Q: The target is the sporulation protein YabP from an Oscillospiraceae bacterium, or possibly one domain of it, and the binder is a nanobody.

Target sequence: MNIQSERQIHEIHVGMRKEMSITGVSEVISFDETSVSLKSLCGEMTIEGNDLKLGVLDIDKGVVTLSGRIDTIYYSTETTEEKRGFFSKLFR

Starting nanobody: QVQLVESGGGLVQVGGSLRLSCVVSGSVSNLLLIGWYRQAPGKRREMVADILFSGRTDYAGSVKGRFTISRDNAKKTSYLQMNNVKPEDTGVYYCRLYYLGSYWGQGTQVTVSS

The two are predicted to dock like this:
Amino acid sequence: MNIQSERQIHEIHVGMRKEMSITGVSEVISFDETSVSLKSLCGEMTIEGNDLKLGVLDIDKGVVTLSGRIDTIYYSTETTEEKRGFFSKLFR
Amino acid sequence: QVQLVESGGGLVQVGGSLRLSCVVSGSVSNLLLIGWYRQAPGKRREMVADILFSGRTDYAGSVKGRFTISRDNAKKTSYLQMNNVKPEDTGVYYCRLYYLGSYWGQGTQVTVSS
């Protein structure tokens, strides 16, 4: 029984698009100067930017920090379909 | 410069209480994780408690129910309230910060006497 995981939360904090901290991280998949991909409690996410550097990487605590210019932050698409109303909204 | 300064250590009687403080200074915008560790002579440094920016806490089993960690993000400060102290709580207590790197303070001595 993993009691630690029941109290973990996934949050991200971005400071001035130059600093970022992430909680609830289970794995860093890959990283380089332009991209960091990781697994979180809430799905896989990717950070894109420039001159990215990992700072703290502590998987036991589930925390990651990074610095650099942050351009894009996104989560991988889940198996959930898009809402069907999206198409009708575009025609208005 | 990021600096951590612990204070509040000293002599305390068995069963007594003591409050430690850790003040973070320097160019720090987000105090992601602040932790307290301790080291007795001849032993490895061990985690005592930590607290995330969100307020989530974690404790070593040996201090659960006796110690309480807290933080004041506006003052960039963490507190460790030590209640019902035992002789095995004696050691040097260190504050640790995760920010863009991992930082340690200088330590503050806690000595529990009968």
């Amino acid at each position: 029984m993993n009691i630690q995981s029941e109290r973990q939360i996934h949050e991200i904090h971005v400071g001035m698009r130059k600093e970022m901290s992430i909680t609830g991280v289970s794995e860093v998949i890959s990283f380089d100067e332009t991209s960091v991909s990781l697994k979180s409690l809430c799905g896989e996410m990717t950070i894109e930017g420039n001159d990215l550097k990992l700072g703290v990487l502590d998987i036991d605590k589930g925390v990651v920090t990074l610095s650099g210019r942050i351009d894009t932050i996104y989560y991988s698409t889940e198996t959930t379909e898009e809402k069907r109303g999206f198409f009708s909204k575009l025609f208005r | 410069q990021v600096q951590l300064v612990e204070s509040g250590g000293g002599l305390v009687q068995v069963g007594g209480s003591l409050r430690l403080s850790c003040v973070v200074s320097g160019s720090v915008s987000n105090l992601l994780l602040i932790g307290w560790y301790r080291q007795a002579p001849g032993k490895r440094r061990e985690m005592v408690a930590d607290i995330l920016f969100s307020g989530r806490t974690d404790y070593a089993g040996s201090v659960k129910g006796r110690f309480t960690i807290s933080r004041d993000n506006a003052k960039k400060t963490s507190y460790l309230q030590m209640n019902n102290v035992k002789p095995e709580d004696t050691g040097v207590y260190y504050c640790r910060l995760y920010y863009l790197g991992s930082y340690w303070g200088q330590g503050t001595q806690v000595t529990v006497s009968s």

Where does the nanobody sit?

A: It lies across a set of strands and adjoining loops, where the target's hydrophobic V56 and V63 sit among polar S21 and T65 and charged E19, D58 and K61. All structures and binding effects here are computed, not measured. Numbering runs sequentially along each chain, not by an antibody scheme. Each step makes replacements in the binder and is compared with the reference, the best design so far.

Q: Does L100A, in CDR3, favour or disfavour binding?

A: It is predicted to disfavour binding. L100 rests against the target's E19 and S67, whereas the alanine variant cannot be placed reliably. A lone methyl group probably covers too little of that surface. Leucine stays.

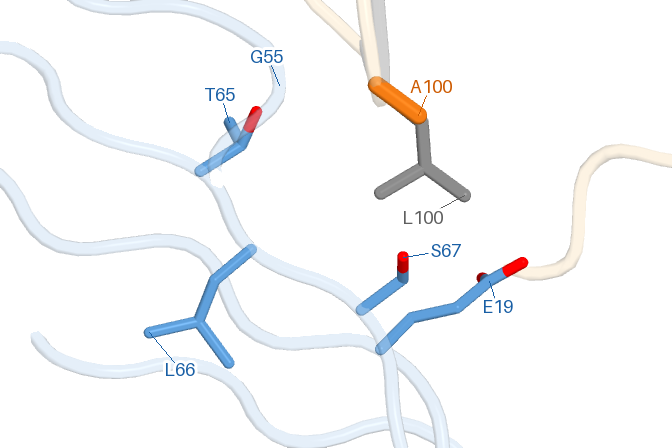
L100A near target E19, T65 and S67, with the old side chain gray, the new one orange and target residues blue. Only one of the repeated predictions is pictured each time, with dashes for its possible hydrogen bonds; only those that persist from model to model count as bonds in the text.

Q: D50N, in CDR2: keep or toss?

A: Toss; predicted binding worsens. D50 forms a salt bridge with the target's K61, and with asparagine no dependable binding arrangement emerges. Asparagine is similar in size but neutral, which suggests that the charge matters.

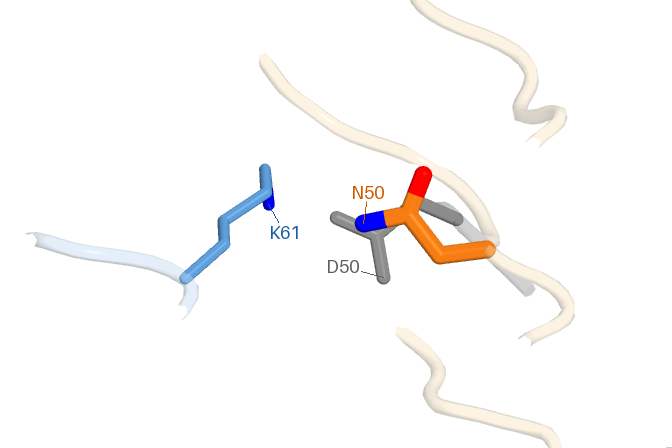
D50N beside target K61.

Q: Would Y59T, in CDR2, count as affinity-maturing?

A: No, predicted affinity stays flat. The tyrosine has no consistent contact with the target, and the smaller threonine only grazes the target's I3. Neither seems to contribute much, and the reference is unchanged.

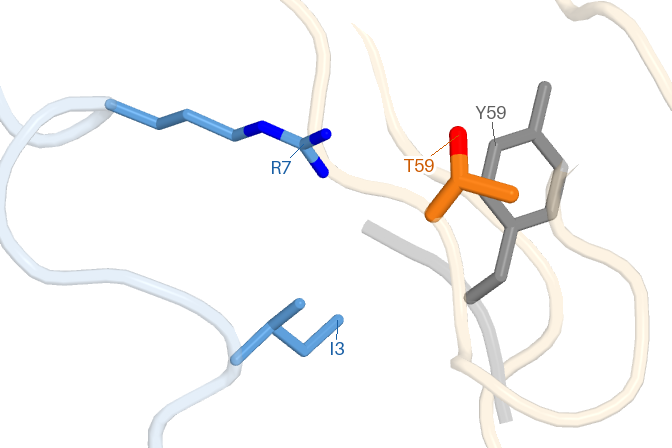
Y59T with target I3 and R7.

Q: If the binder carried R56F in CDR2, would binding get stronger?

A: No, it is expected to stay about the same. The arginine brushes the target's R7 and Q8, while phenylalanine settles against its I9, a natural hydrophobic partner. Binder L32 meanwhile loses contact with target V63, so gain and loss may cancel. Arginine stays.

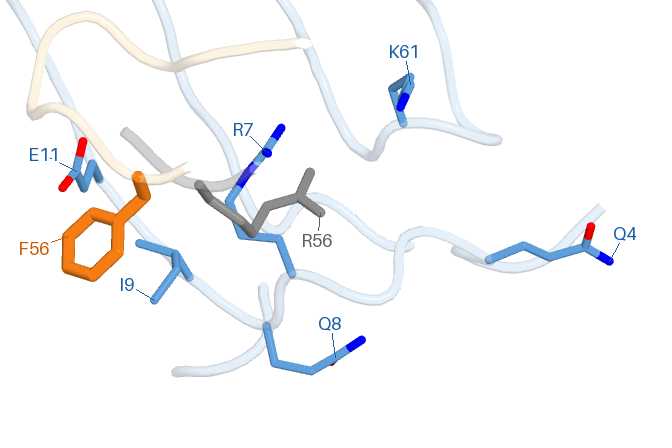
R56F with target R7, Q8 and I9.

Q: What would F53H/Y99S do to complex formation?

A: Complex formation is predicted to be favoured. In CDR2, F53 leans on the target's H13, while histidine finds no lasting partner. In CDR3, Y99 lies against and hydrogen-bonds to target E19; serine gives that up but retains the backbone hydrogen bond to target T65. These losses don't explain the gain, and neither replacement can be credited alone. Both enter the reference.

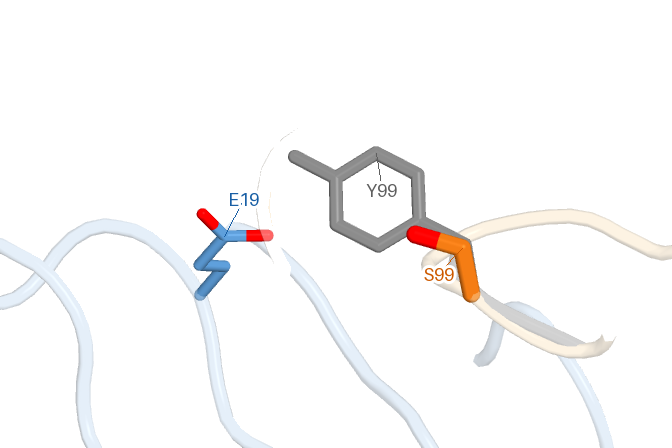
Y99S beside target E19.

Q: Would S29N, in CDR1, be a step backward?

A: No, the prediction is more like standing still. S29 hydrogen-bonds to the target's E19, which the longer asparagine only skims. That bond appears dispensable, but with nothing gained, serine stays.

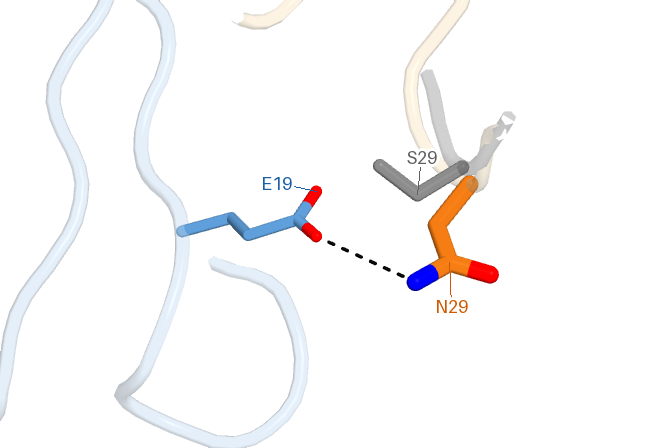
S29N beside target E19.

Q: Does L52D, in CDR2, favour or disfavour binding?

A: It is predicted to do neither. Leucine sits against target T23, whereas aspartate makes a salt bridge with target R7. Binder H53 and R56 gain polar links to target E11, and R56 a backbone hydrogen bond to target R7. However, binder N30, L32 and L33 lose contacts with target S21, V63 and K61, respectively. It looks like an even trade of CDR1 contacts for CDR2 contacts, and is not carried forward.

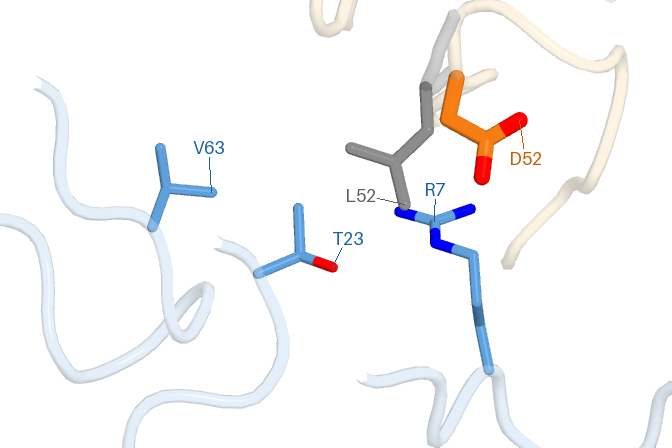
L52D with target R7, T23 and V63.

Q: S99M, in CDR3: keep or toss?

A: Toss; predicted binding worsens sharply. S99 has a backbone hydrogen bond to target T65, and the methionine variant finds no convincing fit. Size alone is an unlikely cause, since the larger tyrosine fits in the starting design. Losing a polar hydroxyl may matter more.

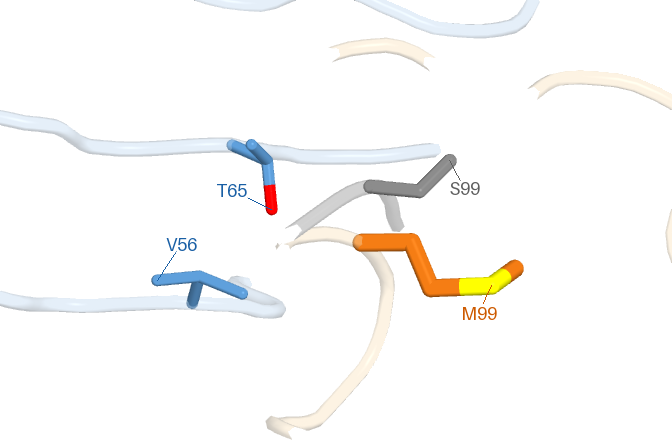
S99M with target V56 and T65.

Q: Would L32Q, in CDR1, mature affinity?

A: No, it greatly erodes predicted affinity. L32 nestles against the target's S21 and V63, and with glutamine the binder's placement becomes uncertain. A polar amide is probably costly to bury beside a valine. Leucine stays.

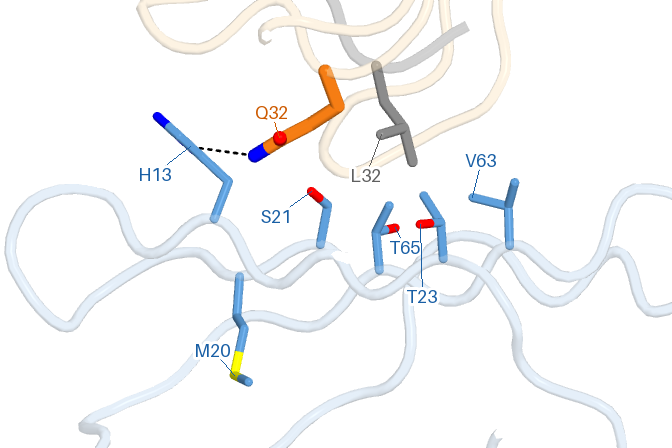
L32Q with target S21, T23, V63 and T65.

Q: With S99V, would binding get stronger?

A: No, it is expected to weaken greatly. The reference has its backbone hydrogen bond from S99 to target T65, but valine yields no trustworthy complex. Its branching may strain the loop; it also shares methionine's lack of the hydroxyl that serine and tyrosine carry. The contacts don't settle the cause, and serine stays.

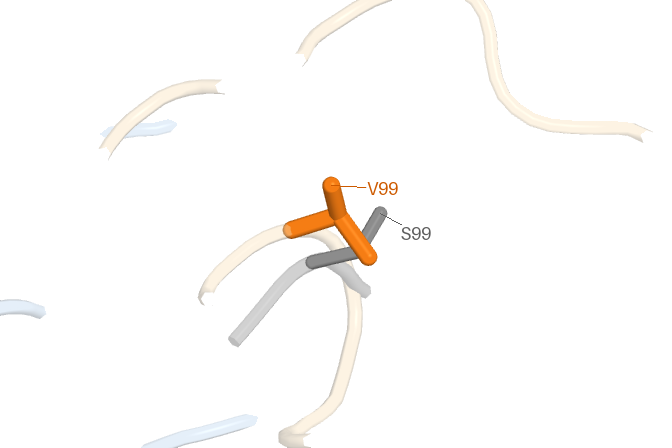
S99V, with no target residue close enough to be drawn.

Q: How would Y98R, in CDR3, affect complex formation?

A: It is predicted to be strongly disfavoured. Y98 lies across the target's V56, D58 and V63 and hydrogen-bonds to that aspartate. The arginine variant has no reliable docked position. Although arginine could in principle pair with an aspartate, it probably cannot replace an aromatic ring against the valines. Tyrosine stays.

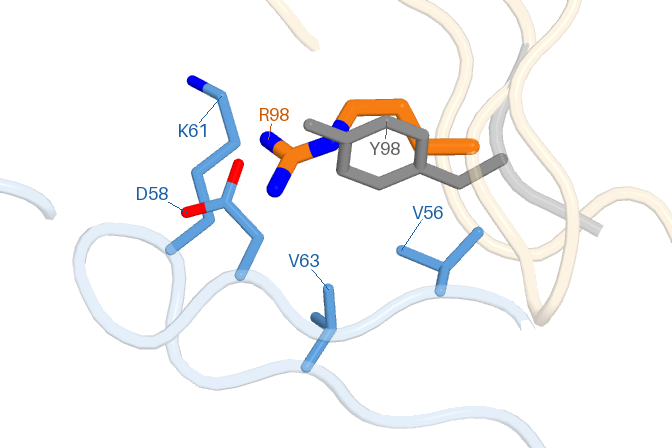
Y98R laid onto the earlier design's pose, with target V56, D58, K61 and V63.

Q: Would L32V be a step backward?

A: No, it is a predicted step forward. Leucine contacts the target's S21 and V63, while valine keeps only S21. Elsewhere, binder Y98 gains contact with target K61, and binder L100 forms a backbone-to-backbone hydrogen bond with target V56. A smaller side chain that remains nonpolar, unlike glutamine, may let CDR3 settle closer. L32V joins the reference.

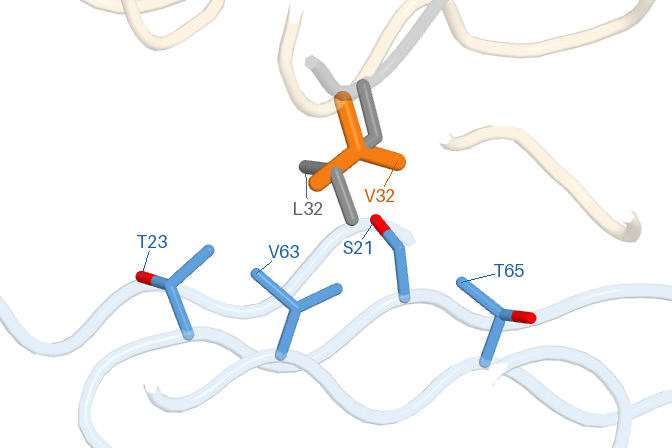
L32V with target S21, T23, V63 and T65.

Q: Does D58V/L100I favour or disfavour binding?

A: It is predicted to disfavour binding strongly. The binder's D58, in CDR2, grazes target R7, and valine has no regular partner. Isoleucine at 100 preserves leucine's packing against target E19, L66 and S67 and its backbone hydrogen bond to T65, but loses the one to V56. Binder Y37 gains a hydrogen bond to target K61. The lost backbone pairing or the lost negative charge could be responsible; this step cannot separate them. Neither replacement is kept.

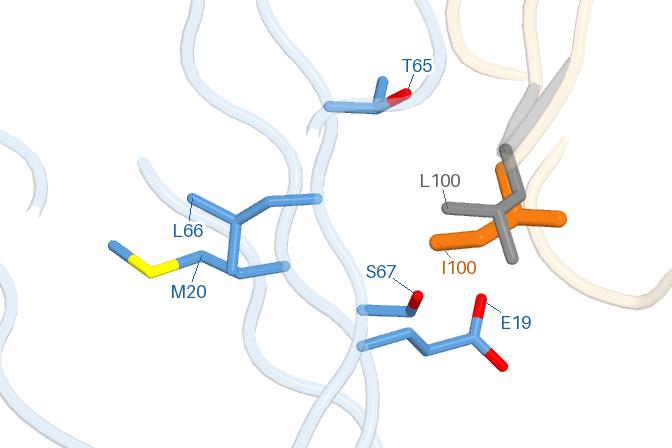
L100I with target E19, T65, L66 and S67.

Q: D50E/L100G: keep or toss?

A: Toss; predicted binding is far worse. Glutamate retains the salt bridge to target K61 and also lies against it. Glycine keeps the backbone hydrogen bond to target T65, but loses the one to V56 and all of leucine's packing. Binder S99 also loses its bond to T65. Stripping a side chain and loosening CDR3 could be costly, though either replacement might account for the drop.

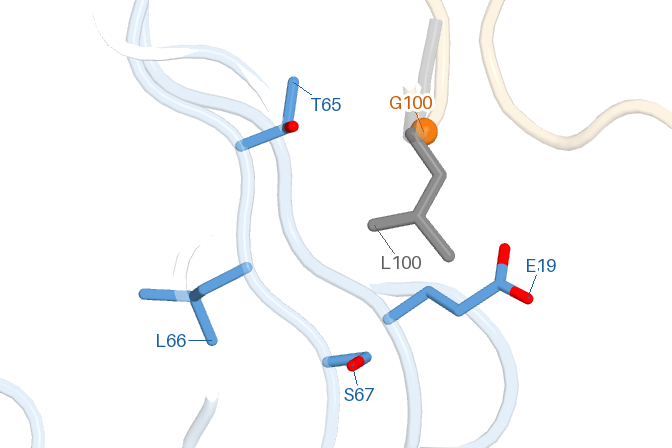
L100G with target E19, T65, L66 and S67.

Q: Would S29N mature affinity in the present reference?

A: No, computed affinity again stays flat. Serine's hydrogen bond to target E19 disappears, and this time asparagine makes no persistent contact. That supports a minor role for the bond. Serine stays.

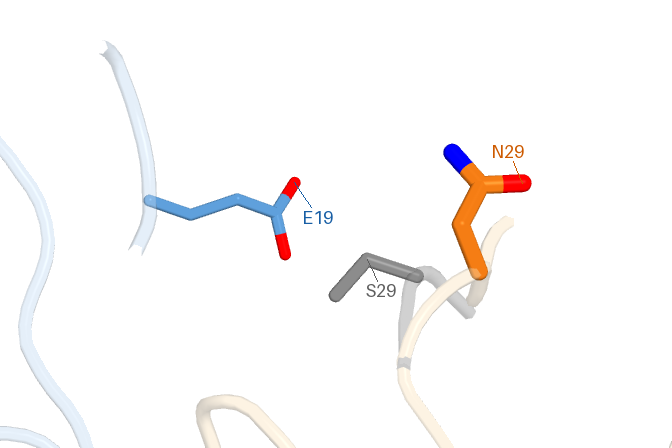
S29N with target E19.

Q: If the binder carried D50E alone, would binding get stronger?

A: No, it is predicted to become much weaker. Aspartate bridges to target K61, while glutamate bridges to both K61 and R7, so the contacts don't explain the loss. The extra methylene may shift the binder unfavourably. Together with D50N, this suggests that both charge and length matter. It also means the previous drop cannot be pinned on L100G. Aspartate stays.

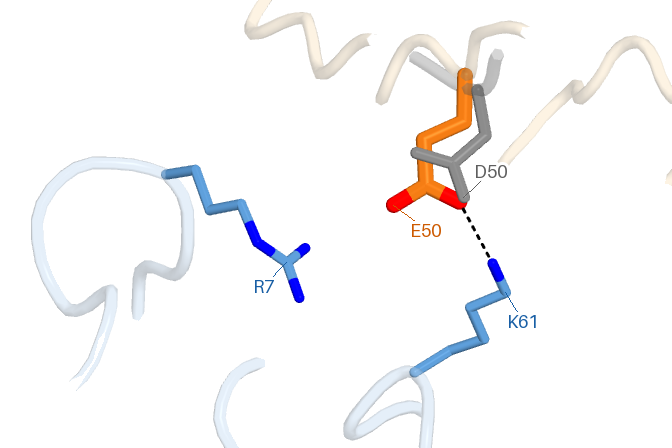
D50E with target R7 and K61.

Q: What is the outlook for complex formation with S54L, in CDR2?

A: It is predicted to be disfavoured. Serine lightly touches the target's I9 and E11, whereas leucine presses against E11. A hydrophobic group may shield that carboxylate from water without offering a hydrogen bond in return. Serine stays.

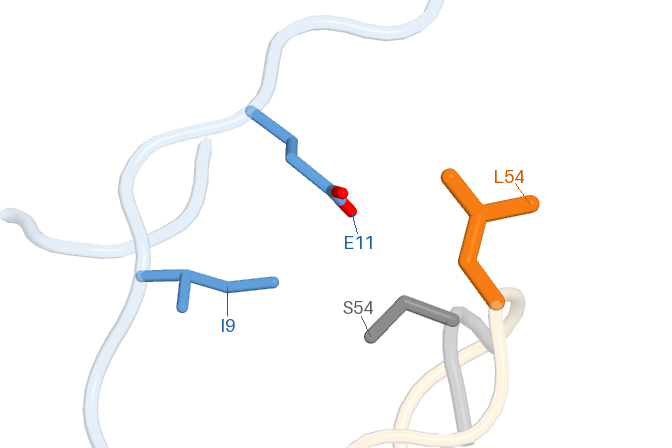
S54L with target I9 and E11.

Q: Would L100V/S102T, both in CDR3, set the binder back?

A: No, predicted binding holds about level. Valine keeps the contact with target E19 and the backbone hydrogen bond to T65, but not leucine's links to V56, L66 and S67. Residue 102 skims target V56 either way. Binder Y98 loses contact with target K61, while binder D58 gains a salt bridge to that lysine and binder R56 a hydrogen bond to the backbone of target R7. These gains may compensate, so the V56 backbone pairing seems not to be essential. The reference is unchanged.

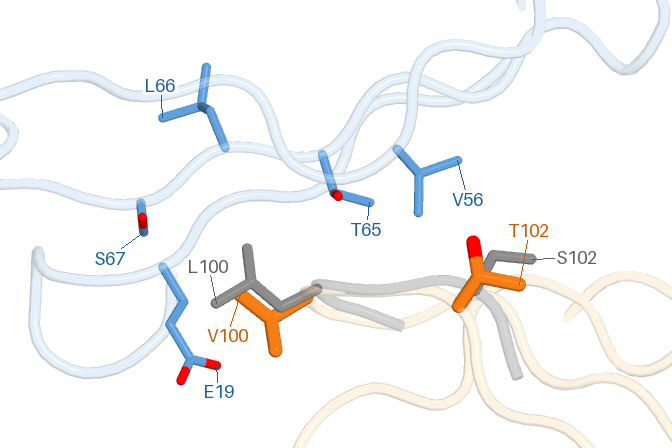
L100V/S102T with target E19, V56, T65, L66 and S67.

Q: Does G101Y, in CDR3, favour or disfavour binding?

A: It is predicted to favour binding. Glycine only brushes the target's V56, while tyrosine lies against its G55. A glycine in a strand leaves the backbone exposed, and covering it with a flat ring plausibly outweighs the accompanying loss of binder S99's hydrogen bond to target T65. G101Y joins the reference.

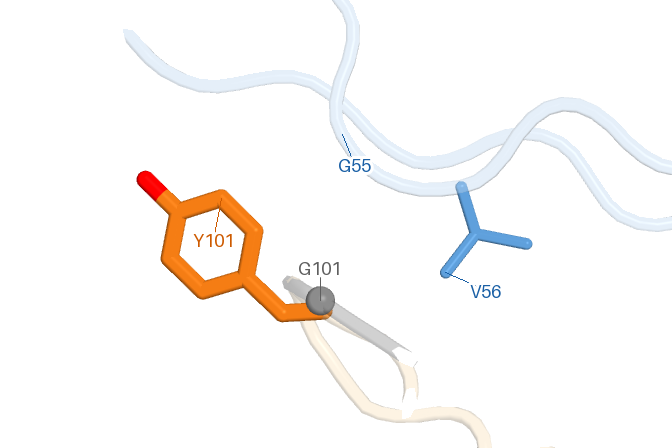
G101Y with target G55 and V56.

Q: Which design comes out best overall?

A: The one carrying L32V/F53H/Y99S/G101Y. Its predicted binding is far better than the starting nanobody's, and its interface is modelled with confidence.

Final sequence: QVQLVESGGGLVQVGGSLRLSCVVSGSVSNLVLIGWYRQAPGKRREMVADILHSGRTDYAGSVKGRFTISRDNAKKTSYLQMNNVKPEDTGVYYCRLYSLYSYWGQGTQVTVSS

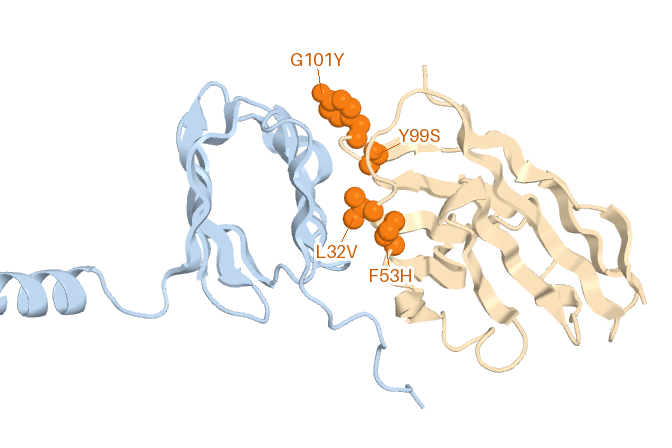
The whole final complex, with the target pale blue, the binder pale orange and side chains that differ from the start as orange spheres.

Q: So what does this target want from a binder?

A: The predictions favour a CDR3 that covers the target's strands. That means tyrosine at 98, spanning target V56, D58, K61 and V63, and tyrosine at 101, over target G55. Leucine at 100 lies along target T65, L66 and S67, with backbone hydrogen bonds to V56 and T65; valine is tolerated there alongside S102T.

In the other loops, they favour a compact hydrophobic valine at 32, which meets target V63 in the final complex, and a short, negative aspartate at 50, which there pairs with target R7 and K61. Binder positions 29, 52, 56 and 59 appear more forgiving, at least of the replacements tried.

They argue against glutamine at 32, neutralising or lengthening D50, leucine at 54, arginine at 98, methionine or valine in place of S99, and alanine at 100, as well as the pair D58V/L100I. Overall, the predictions favour side chains of well-matched length and polarity over ones that simply add contacts.